The BadM/Rrf2 family transcriptional regulator presents a binder with a chemically mixed surface. The site is built mostly from helices and the loops beside them, with acidic and basic side chains lying among nonpolar ones. A partner must fit this shape while compensating the polar groups for the water it displaces.

The target sequence is: MPKLFWMSSIQNMRMSEGVEWAVHCCLNLAWTGPDRALTATRLAAYYDLPAAYLNKQLQALARAGIVTSTPGPRGGFRLARPAASITLADLVTAIEGPEPAFRCAEIRRRGPGATAVDDTRCAVDQAMGRAELAWRRELAGQALSDLMATVDRTAPDAPERARRWFAT

The starting design, an 88-residue minibinder, is: MSEFEKKLEEKKKELIERFPEYKELIEEAFDFLEELYEKHPAAANKFLEYATNQVYYFADKIGAEAAKEVLEDYKEYAEELVKKLKKQ

Folding the sequences together gives this model.
């Protein structure tokens, strides 16, 4: 499979989906922990998803210090730090990488407008940078524990259903 | 001096050298990081790495005013986290 074609399709169509799965996995780890590690297989079964896809996300979270992995028959994933210390920005960075949401520096212009591009590049970069900062600030202000509190209000049975399911 | 304290002092000095106009803000933010480390070392380490990278990134992209905004944000986040961990 051509590497360029495959990468372009995945990044453009599924960027937020990986973060969404990471959030759901972390919620289940928070609800069931610290008493129990959850495997990628059990988390995937809970959502009826391919285990390989979730394992990829969980490994990215481990590299970012959001979860820890323990080997063995009682092993699996646990949160590496308190839910209050894990933000949506942390999850986005872990899954999508530290790269900016917009890559205006990759745009190159040739021809009569090249001087205008040089003259306005700083202003365009600053404007896109401001948008990116605003987006990251919104995500950084939302912790996993805030989502847990919201679930406690809007779907109070969900944490206990998860605990019961993962106990089996 | 602990390994975290050495790393924290190094990062603090770098930030103050780059942004001397925000020295007081940087010192305040790093005081909360030290307090956070006492409660949860792993969280403090990740916070230090992530926050300093974000300050440099947005300062380079937008300008020094963005460094102030990011520092204020992370100071507030660290302070709130310390409060939450004291109650737990």
């Amino acid at each position: 499979m051509p590497k360029l074609f495959w990468m372009s399709s995945i990044q453009n169509m599924r960027m937020s989906e990986g973060v969404e799965w990471a959030v759901h996995c972390c919620l289940n780890l928070a609800w069931t922990g610290p008493d129990r590690a959850l495997t990628a297989t059990r988390l995937a079964a809970y959502y009826d998803l391919p285990a390989a896809y979730l394992n990829k996300q969980l490994q990215a979270l481990a590299r970012a210090g959001i979860v820890t992995s323990t080997p063995g028959p009682r092993g699996g994933f646990r949160l590496a730090r308190p839910a209050a210390s894990i933000t949506l920005a942390d999850l986005v960075t872990a899954i999508e990488g530290p790269e900016p949401a917009f890559r205006c520096a990759e745009i190159r212009r040739r021809g009569p407008g090249a001087t205008a591009v040089d003259d306005t590049r700083c202003a365009v970069d600053q404007a896109m940078g401001r948008a990116e900062l605003a987006w990251r600030r919104e995500l950084a202000g939302q912790a996993l524990s805030d989502l847990m509190a919201t679930v406690d209000r809007t779907a109070p049975d969900a944490p206990e259903r998860a605990r019961r399911w993962f106990a089996t | 001096m602990s390994e975290f304290e050495k790393k924290l002092e190094e990062k603090k000095k770098e930030l103050i050298e780059r942004f001397p106009e925000y020295k007081e803000l940087i010192e305040e933010a790093f005081d909360f990081l030290e307090e956070l480390y006492e409660k949860h070392p792993a969280a403090a380490n990740k916070f230090l790495e992530y926050a300093t990278n974000q300050v440099y990134y947005f300062a380079d992209k937008i300008g020094a005013e963005a460094a102030k905004e990011v520092l204020e944000d992370y100071k507030e986040y660290a302070e709130e986290l310390v409060k939450k961990l004291k109650k737990q």

All structures and binding effects described here are computed and await experimental testing. Each candidate is made from the running best and compared with it, and mutations always refer to the binder.

## Candidate 1: F58L+K61R

F58L+K61R is predicted to destabilize the complex. In helix 3, an aromatic ring becomes a smaller aliphatic group and lysine becomes a bulkier cation. Neither this candidate nor the start can be placed reliably on the target, so contacts offer no explanation.

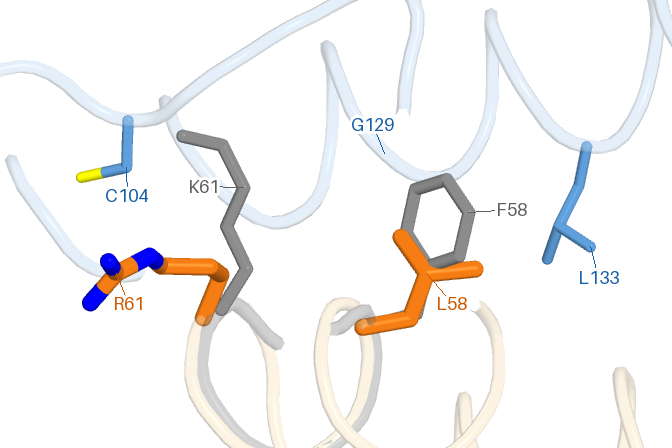
F58L+K61R near target C104, G129 and L133, with the old binder laid onto the new pose, old side chains in gray, new ones in orange and target residues in blue. Here and below, any dashes link polar atoms that lie close in one sampled model; the text counts only contacts that most of the models share.

## Candidate 2: F58E

With F58E, computed binding goes down. The same ring gives way to a carboxylate, which is costly to bury, but the binding geometry remains too uncertain to establish a cause. The start is still the running best.

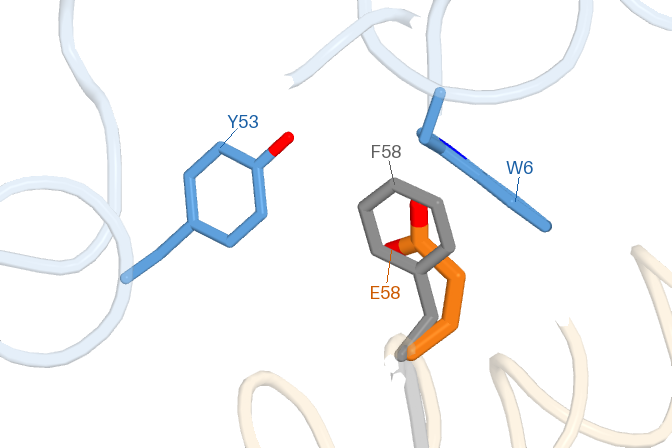
F58E with target W6 and Y53, the old binder superimposed on the new pose.

## Candidate 3: H40N

H40N is predicted to stabilize the complex greatly. The binder now adopts a well-defined position, in which its loop residue N40 hydrogen-bonds to the backbone of target G65. The compact amide may suit this target loop better than an imidazole ring does. H40N is carried forward.

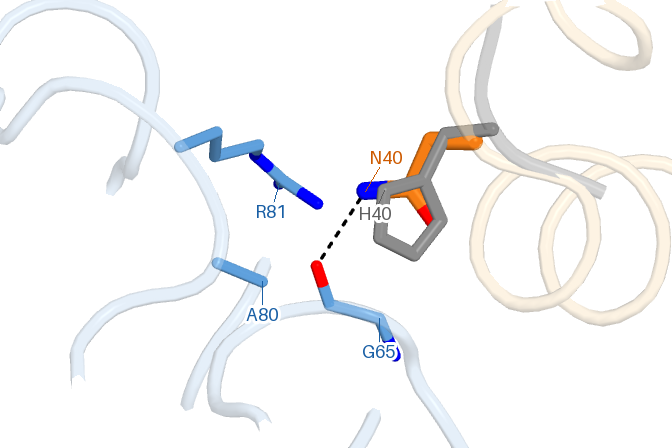
H40N with target G65, A80 and R81, the old binder superimposed on the new pose.

## Candidate 4: K61N

K61N is predicted to be very harmful. From helix 3, K61 forms a salt bridge with target D125, hydrogen-bonds to S9, rests against G129 and shares a backbone hydrogen bond with Q126. The variant has no reliable placement, plausibly because asparagine lacks both the reach and the charge of lysine.

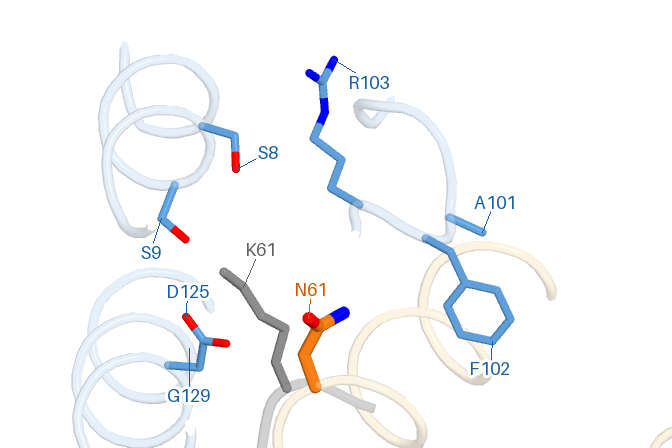
K61N laid onto the earlier pose, near target S9, D125 and G129.

## Candidate 5: Y77D

Computed binding falls with Y77D. The helix 4 tyrosine lies against target D90 and hydrogen-bonds to it, whereas aspartate only grazes target A140. Elsewhere, binder K84 gains contact with target A84, and binder D60 leaves target F102. The likely cost is the replacement of a good partner for D90 with a short side chain of like charge.

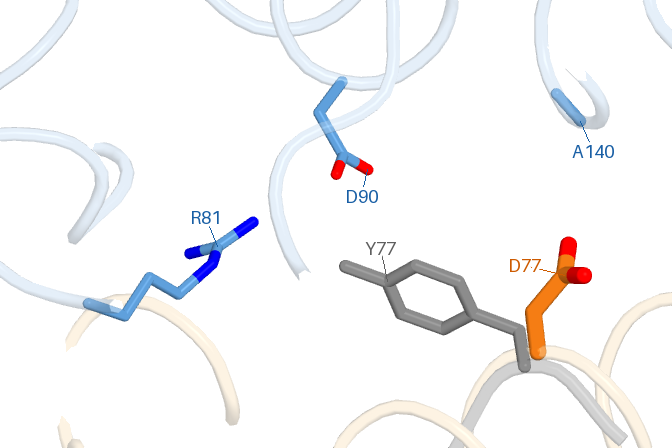
Y77D with target R81, D90 and A140.

## Candidate 6: N53S+D60Q

N53S+D60Q is predicted to be helpful. In helix 3, position 53 trades a marginal contact with target A101 for one with P98, and position 60 gives up its packing on target F102. Binder K46 shifts from target T93 to R63, while binder Y50 gains a hydrogen bond to the T93 backbone. The benefit may therefore come from a reseating of the helix, and cannot be assigned to either mutation alone. Both join H40N in the running best.

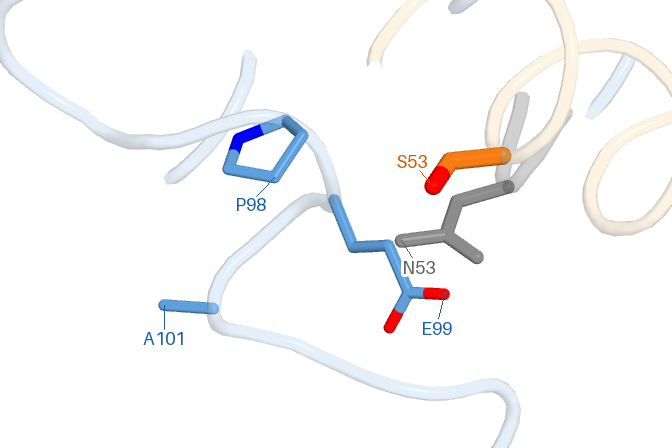
N53S with target P98, E99 and A101.

## Candidate 7: Q54N+L81Q

Q54N+L81Q sends computed binding sharply down. Shortening Q54 in helix 3 removes its hydrogen bond to the backbone of target P98. In helix 4, L81 lies against target R81, whereas glutamine contacts target S85 and hydrogen-bonds to its backbone. Binder K46 also moves from target R63 back to T93. The new bond apparently fails to offset the losses, although the two mutations cannot be judged separately.

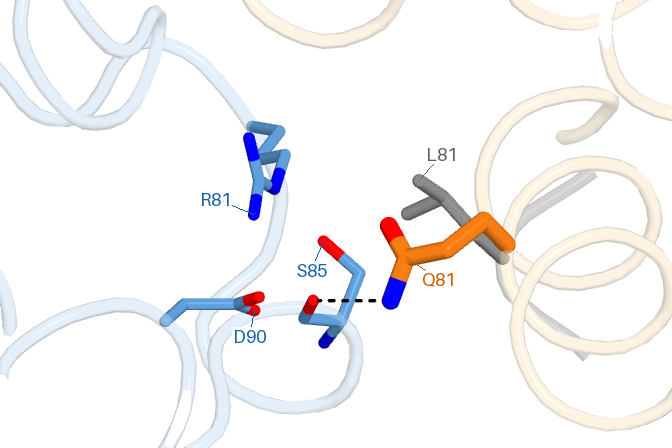
L81Q with target R81, S85 and D90.

## Candidate 8: F58H+I62H

F58H+I62H is predicted to destabilize the complex severely. These helix 3 residues cover one stretch of target helix, with F58 against E132, L133 and R136, and I62 against G129, R130 and L133. With the histidines, no dependable binding mode remains. Their polar rings probably match the leucine and the neighbouring aliphatic stems poorly, and either could be responsible.

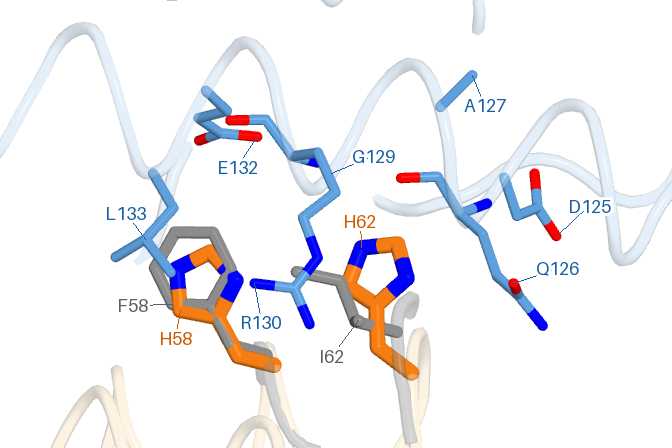
F58H+I62H laid onto the earlier pose, near target G129, R130, E132 and L133.

## Candidate 9: K84N

K84N is predicted to be harmful. This helix 4 position keeps its contact with target S85 but loses a hydrogen bond to the backbone of target A84, perhaps because asparagine is too short. The bond between binder Y50 and the target T93 backbone also disappears.

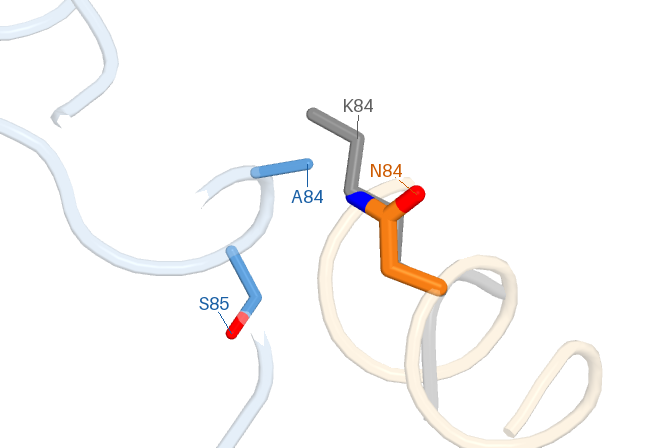
K84N with target A84 and S85.

## Candidate 10: A43E+D73S

With A43E+D73S, computed binding drops steeply. A43 in helix 3 only brushes target A64, G65 and R81, while D73 in helix 4 packs against target R137 and forms a salt bridge with it. The variant cannot be positioned with confidence. Crowding by glutamate, loss of the charge pair, or both could account for this.

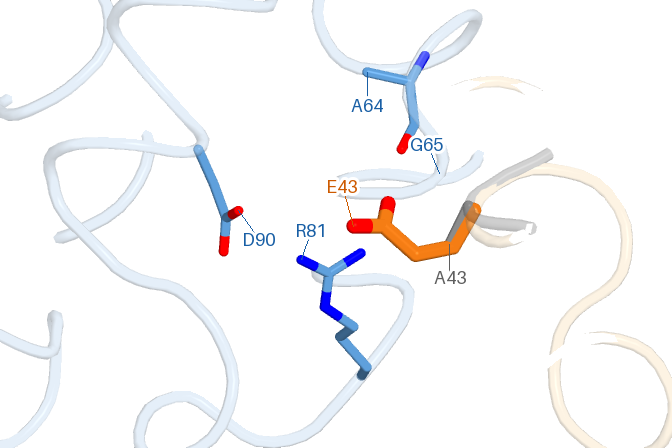
A43E laid onto the earlier pose, near target A64, G65, R81 and D90.

## Candidate 11: E69R

E69R is predicted to destabilize the complex strongly. The helix 4 glutamate forms salt bridges with target R130 and R137, and arginine instead brings a positive charge close to R137. Binder K46 also slips from target R63 to T93, and binder Y50 leaves target P98. Turning attraction into repulsion is the most direct interpretation.

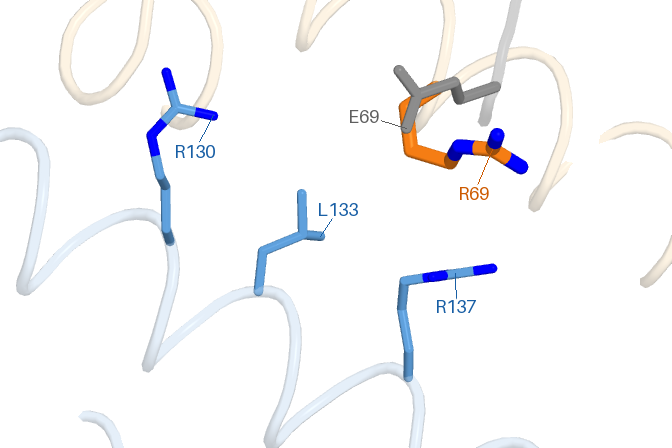
E69R with target R130, L133 and R137.

## Candidate 12: V70S

V70S lowers computed binding by a large margin. Valine and serine at this helix 4 position both merely skim target L133, so direct contact does not explain the result. Elsewhere, binder K46 leaves target R63, binder Y50 loses its bond to the target T93 backbone, and binder Y77 exchanges a hydrogen bond to target R81 for packing on T87. Valine may support the binder's own helix packing.

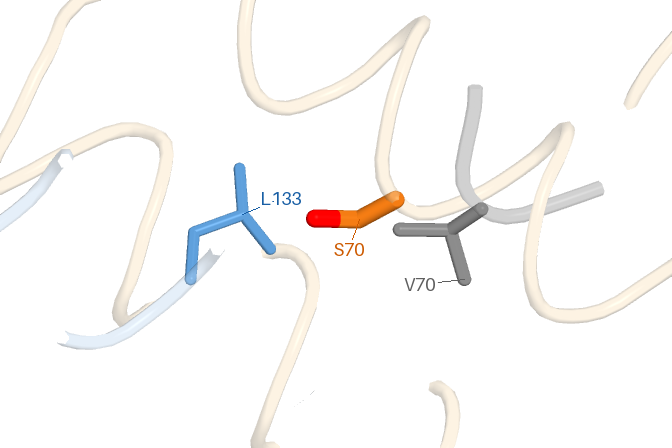
V70S with target L133.

## Candidate 13: K46H

Computed binding goes up with K46H. The helix 3 lysine lies against target R63 and A64. Histidine keeps the A64 contact, and both packs against target T93 and hydrogen-bonds to it. Binder Y50 meanwhile switches its hydrogen bond from the T93 backbone to target R136. A compact polar ring seems well suited to threonine, which offers both a methyl and a hydroxyl group. K46H enters the running best.

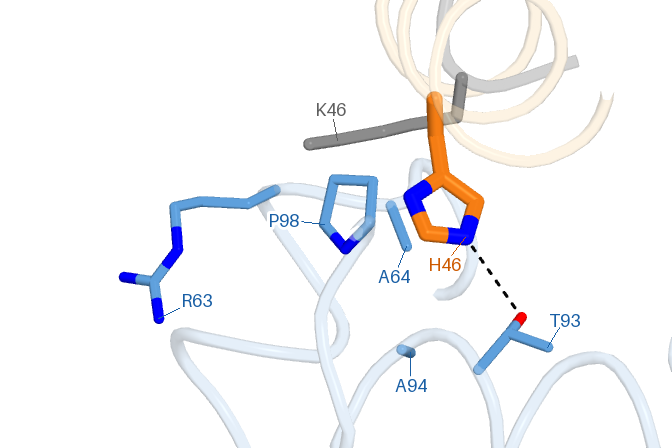
K46H with target R63, A64 and T93.

## Candidate 14: S53Y

S53Y is predicted to be highly harmful. The helix 3 serine makes only glancing contact with target P98 and E99, and with tyrosine the binder loses its defined placement. There may be too little room beside this target loop for a large ring.

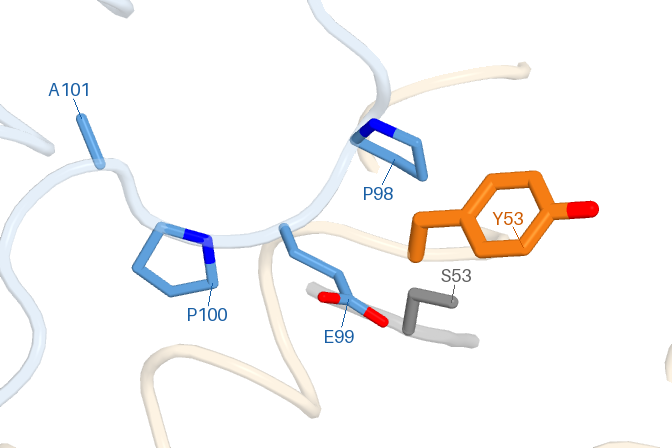
S53Y laid onto the earlier pose, near target P98, E99, P100 and A101.

## Candidate 15: Q88M

Q88M is predicted to be harmless, leaving computed binding about level. The binder's terminal glutamine has no persistent partner, whereas methionine rests on target P82. A contact at a presumably mobile chain end may be worth little, and the mutation is not retained.

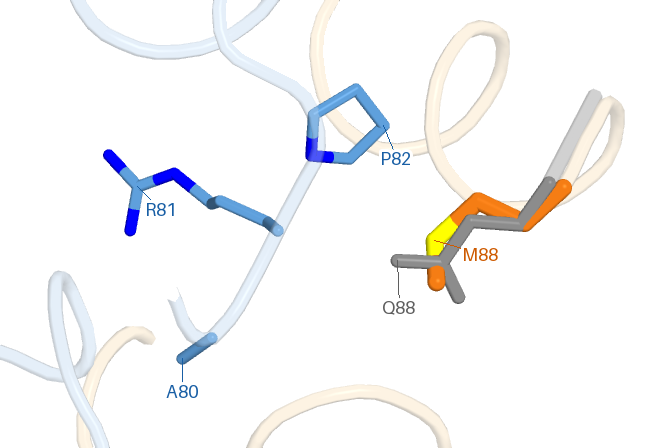
Q88M with target A80, R81 and P82.

## Candidate 16: F58S+E65R

F58S+E65R is predicted to destabilize the complex greatly. Serine removes the ring that covers target E132, L133 and R136, while E65 in helix 4 has no lasting target contact to lose. The variant has no trustworthy binding geometry. Loss of F58 is a plausible cause, consistent with its other replacements, but the charge reversal may also contribute.

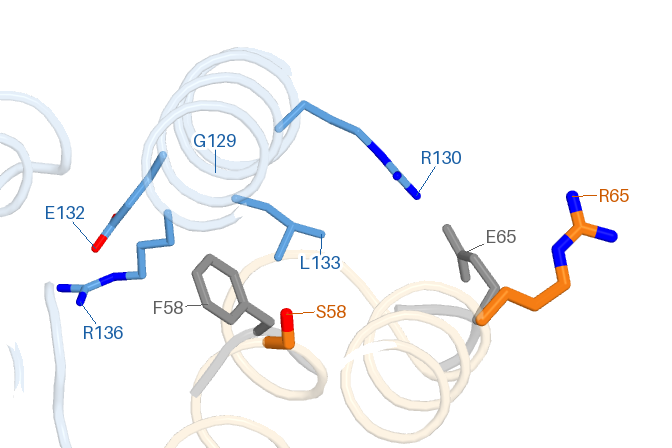
F58S+E65R laid onto the earlier pose, near target R130, E132, L133 and R136.

## What the predictions favor

The best design overall carries H40N+K46H+N53S+D60Q. Its interface is confidently modelled, and its computed binding is far above that of the start.

Its sequence is: MSEFEKKLEEKKKELIERFPEYKELIEEAFDFLEELYEKNPAAANHFLEYATSQVYYFAQKIGAEAAKEVLEDYKEYAEELVKKLKKQ

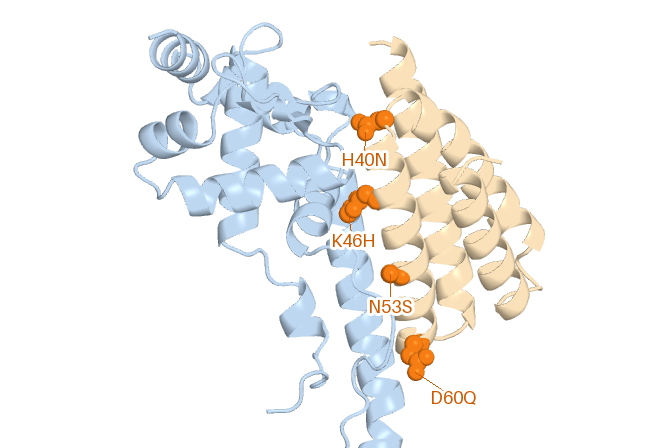
The final complex, with the target in pale blue, the binder in pale orange and the side chains changed by H40N+K46H+N53S+D60Q as orange spheres.

The predictions favor an interface carried by binder helices 3 and 4, assisted by a small amide at loop position 40 that bonds to the backbone of target G65. Helix 3 supplies rings that both pack and hydrogen-bond: H46 meets target T93, Y50 meets target T93, P98 and R136, and Y57 meets target N12 and E132, although neither tyrosine is varied here. Nonpolar F58 and I62 cover the target helix around L133, and a long lysine at binder position 61 reaches target S9 and D125.

On helix 4, the favored arrangement sets acidic E69 and D73 against the basic patch of target R130 and R137, with binder Y77 on target D90. Binder L81 and L85 lie against target R81, and binder K84 bonds to the backbone of target A84.

The predictions argue against positive charge at binder position 69, a bulky ring at 53, and short replacements at 61, 77 or 84. Polar substitutions at 58 and 70 are also disfavored, even though V70 hardly meets the target. Caution at binder positions 43, 54, 62, 73 and 81 rests only on paired mutations and is correspondingly less certain.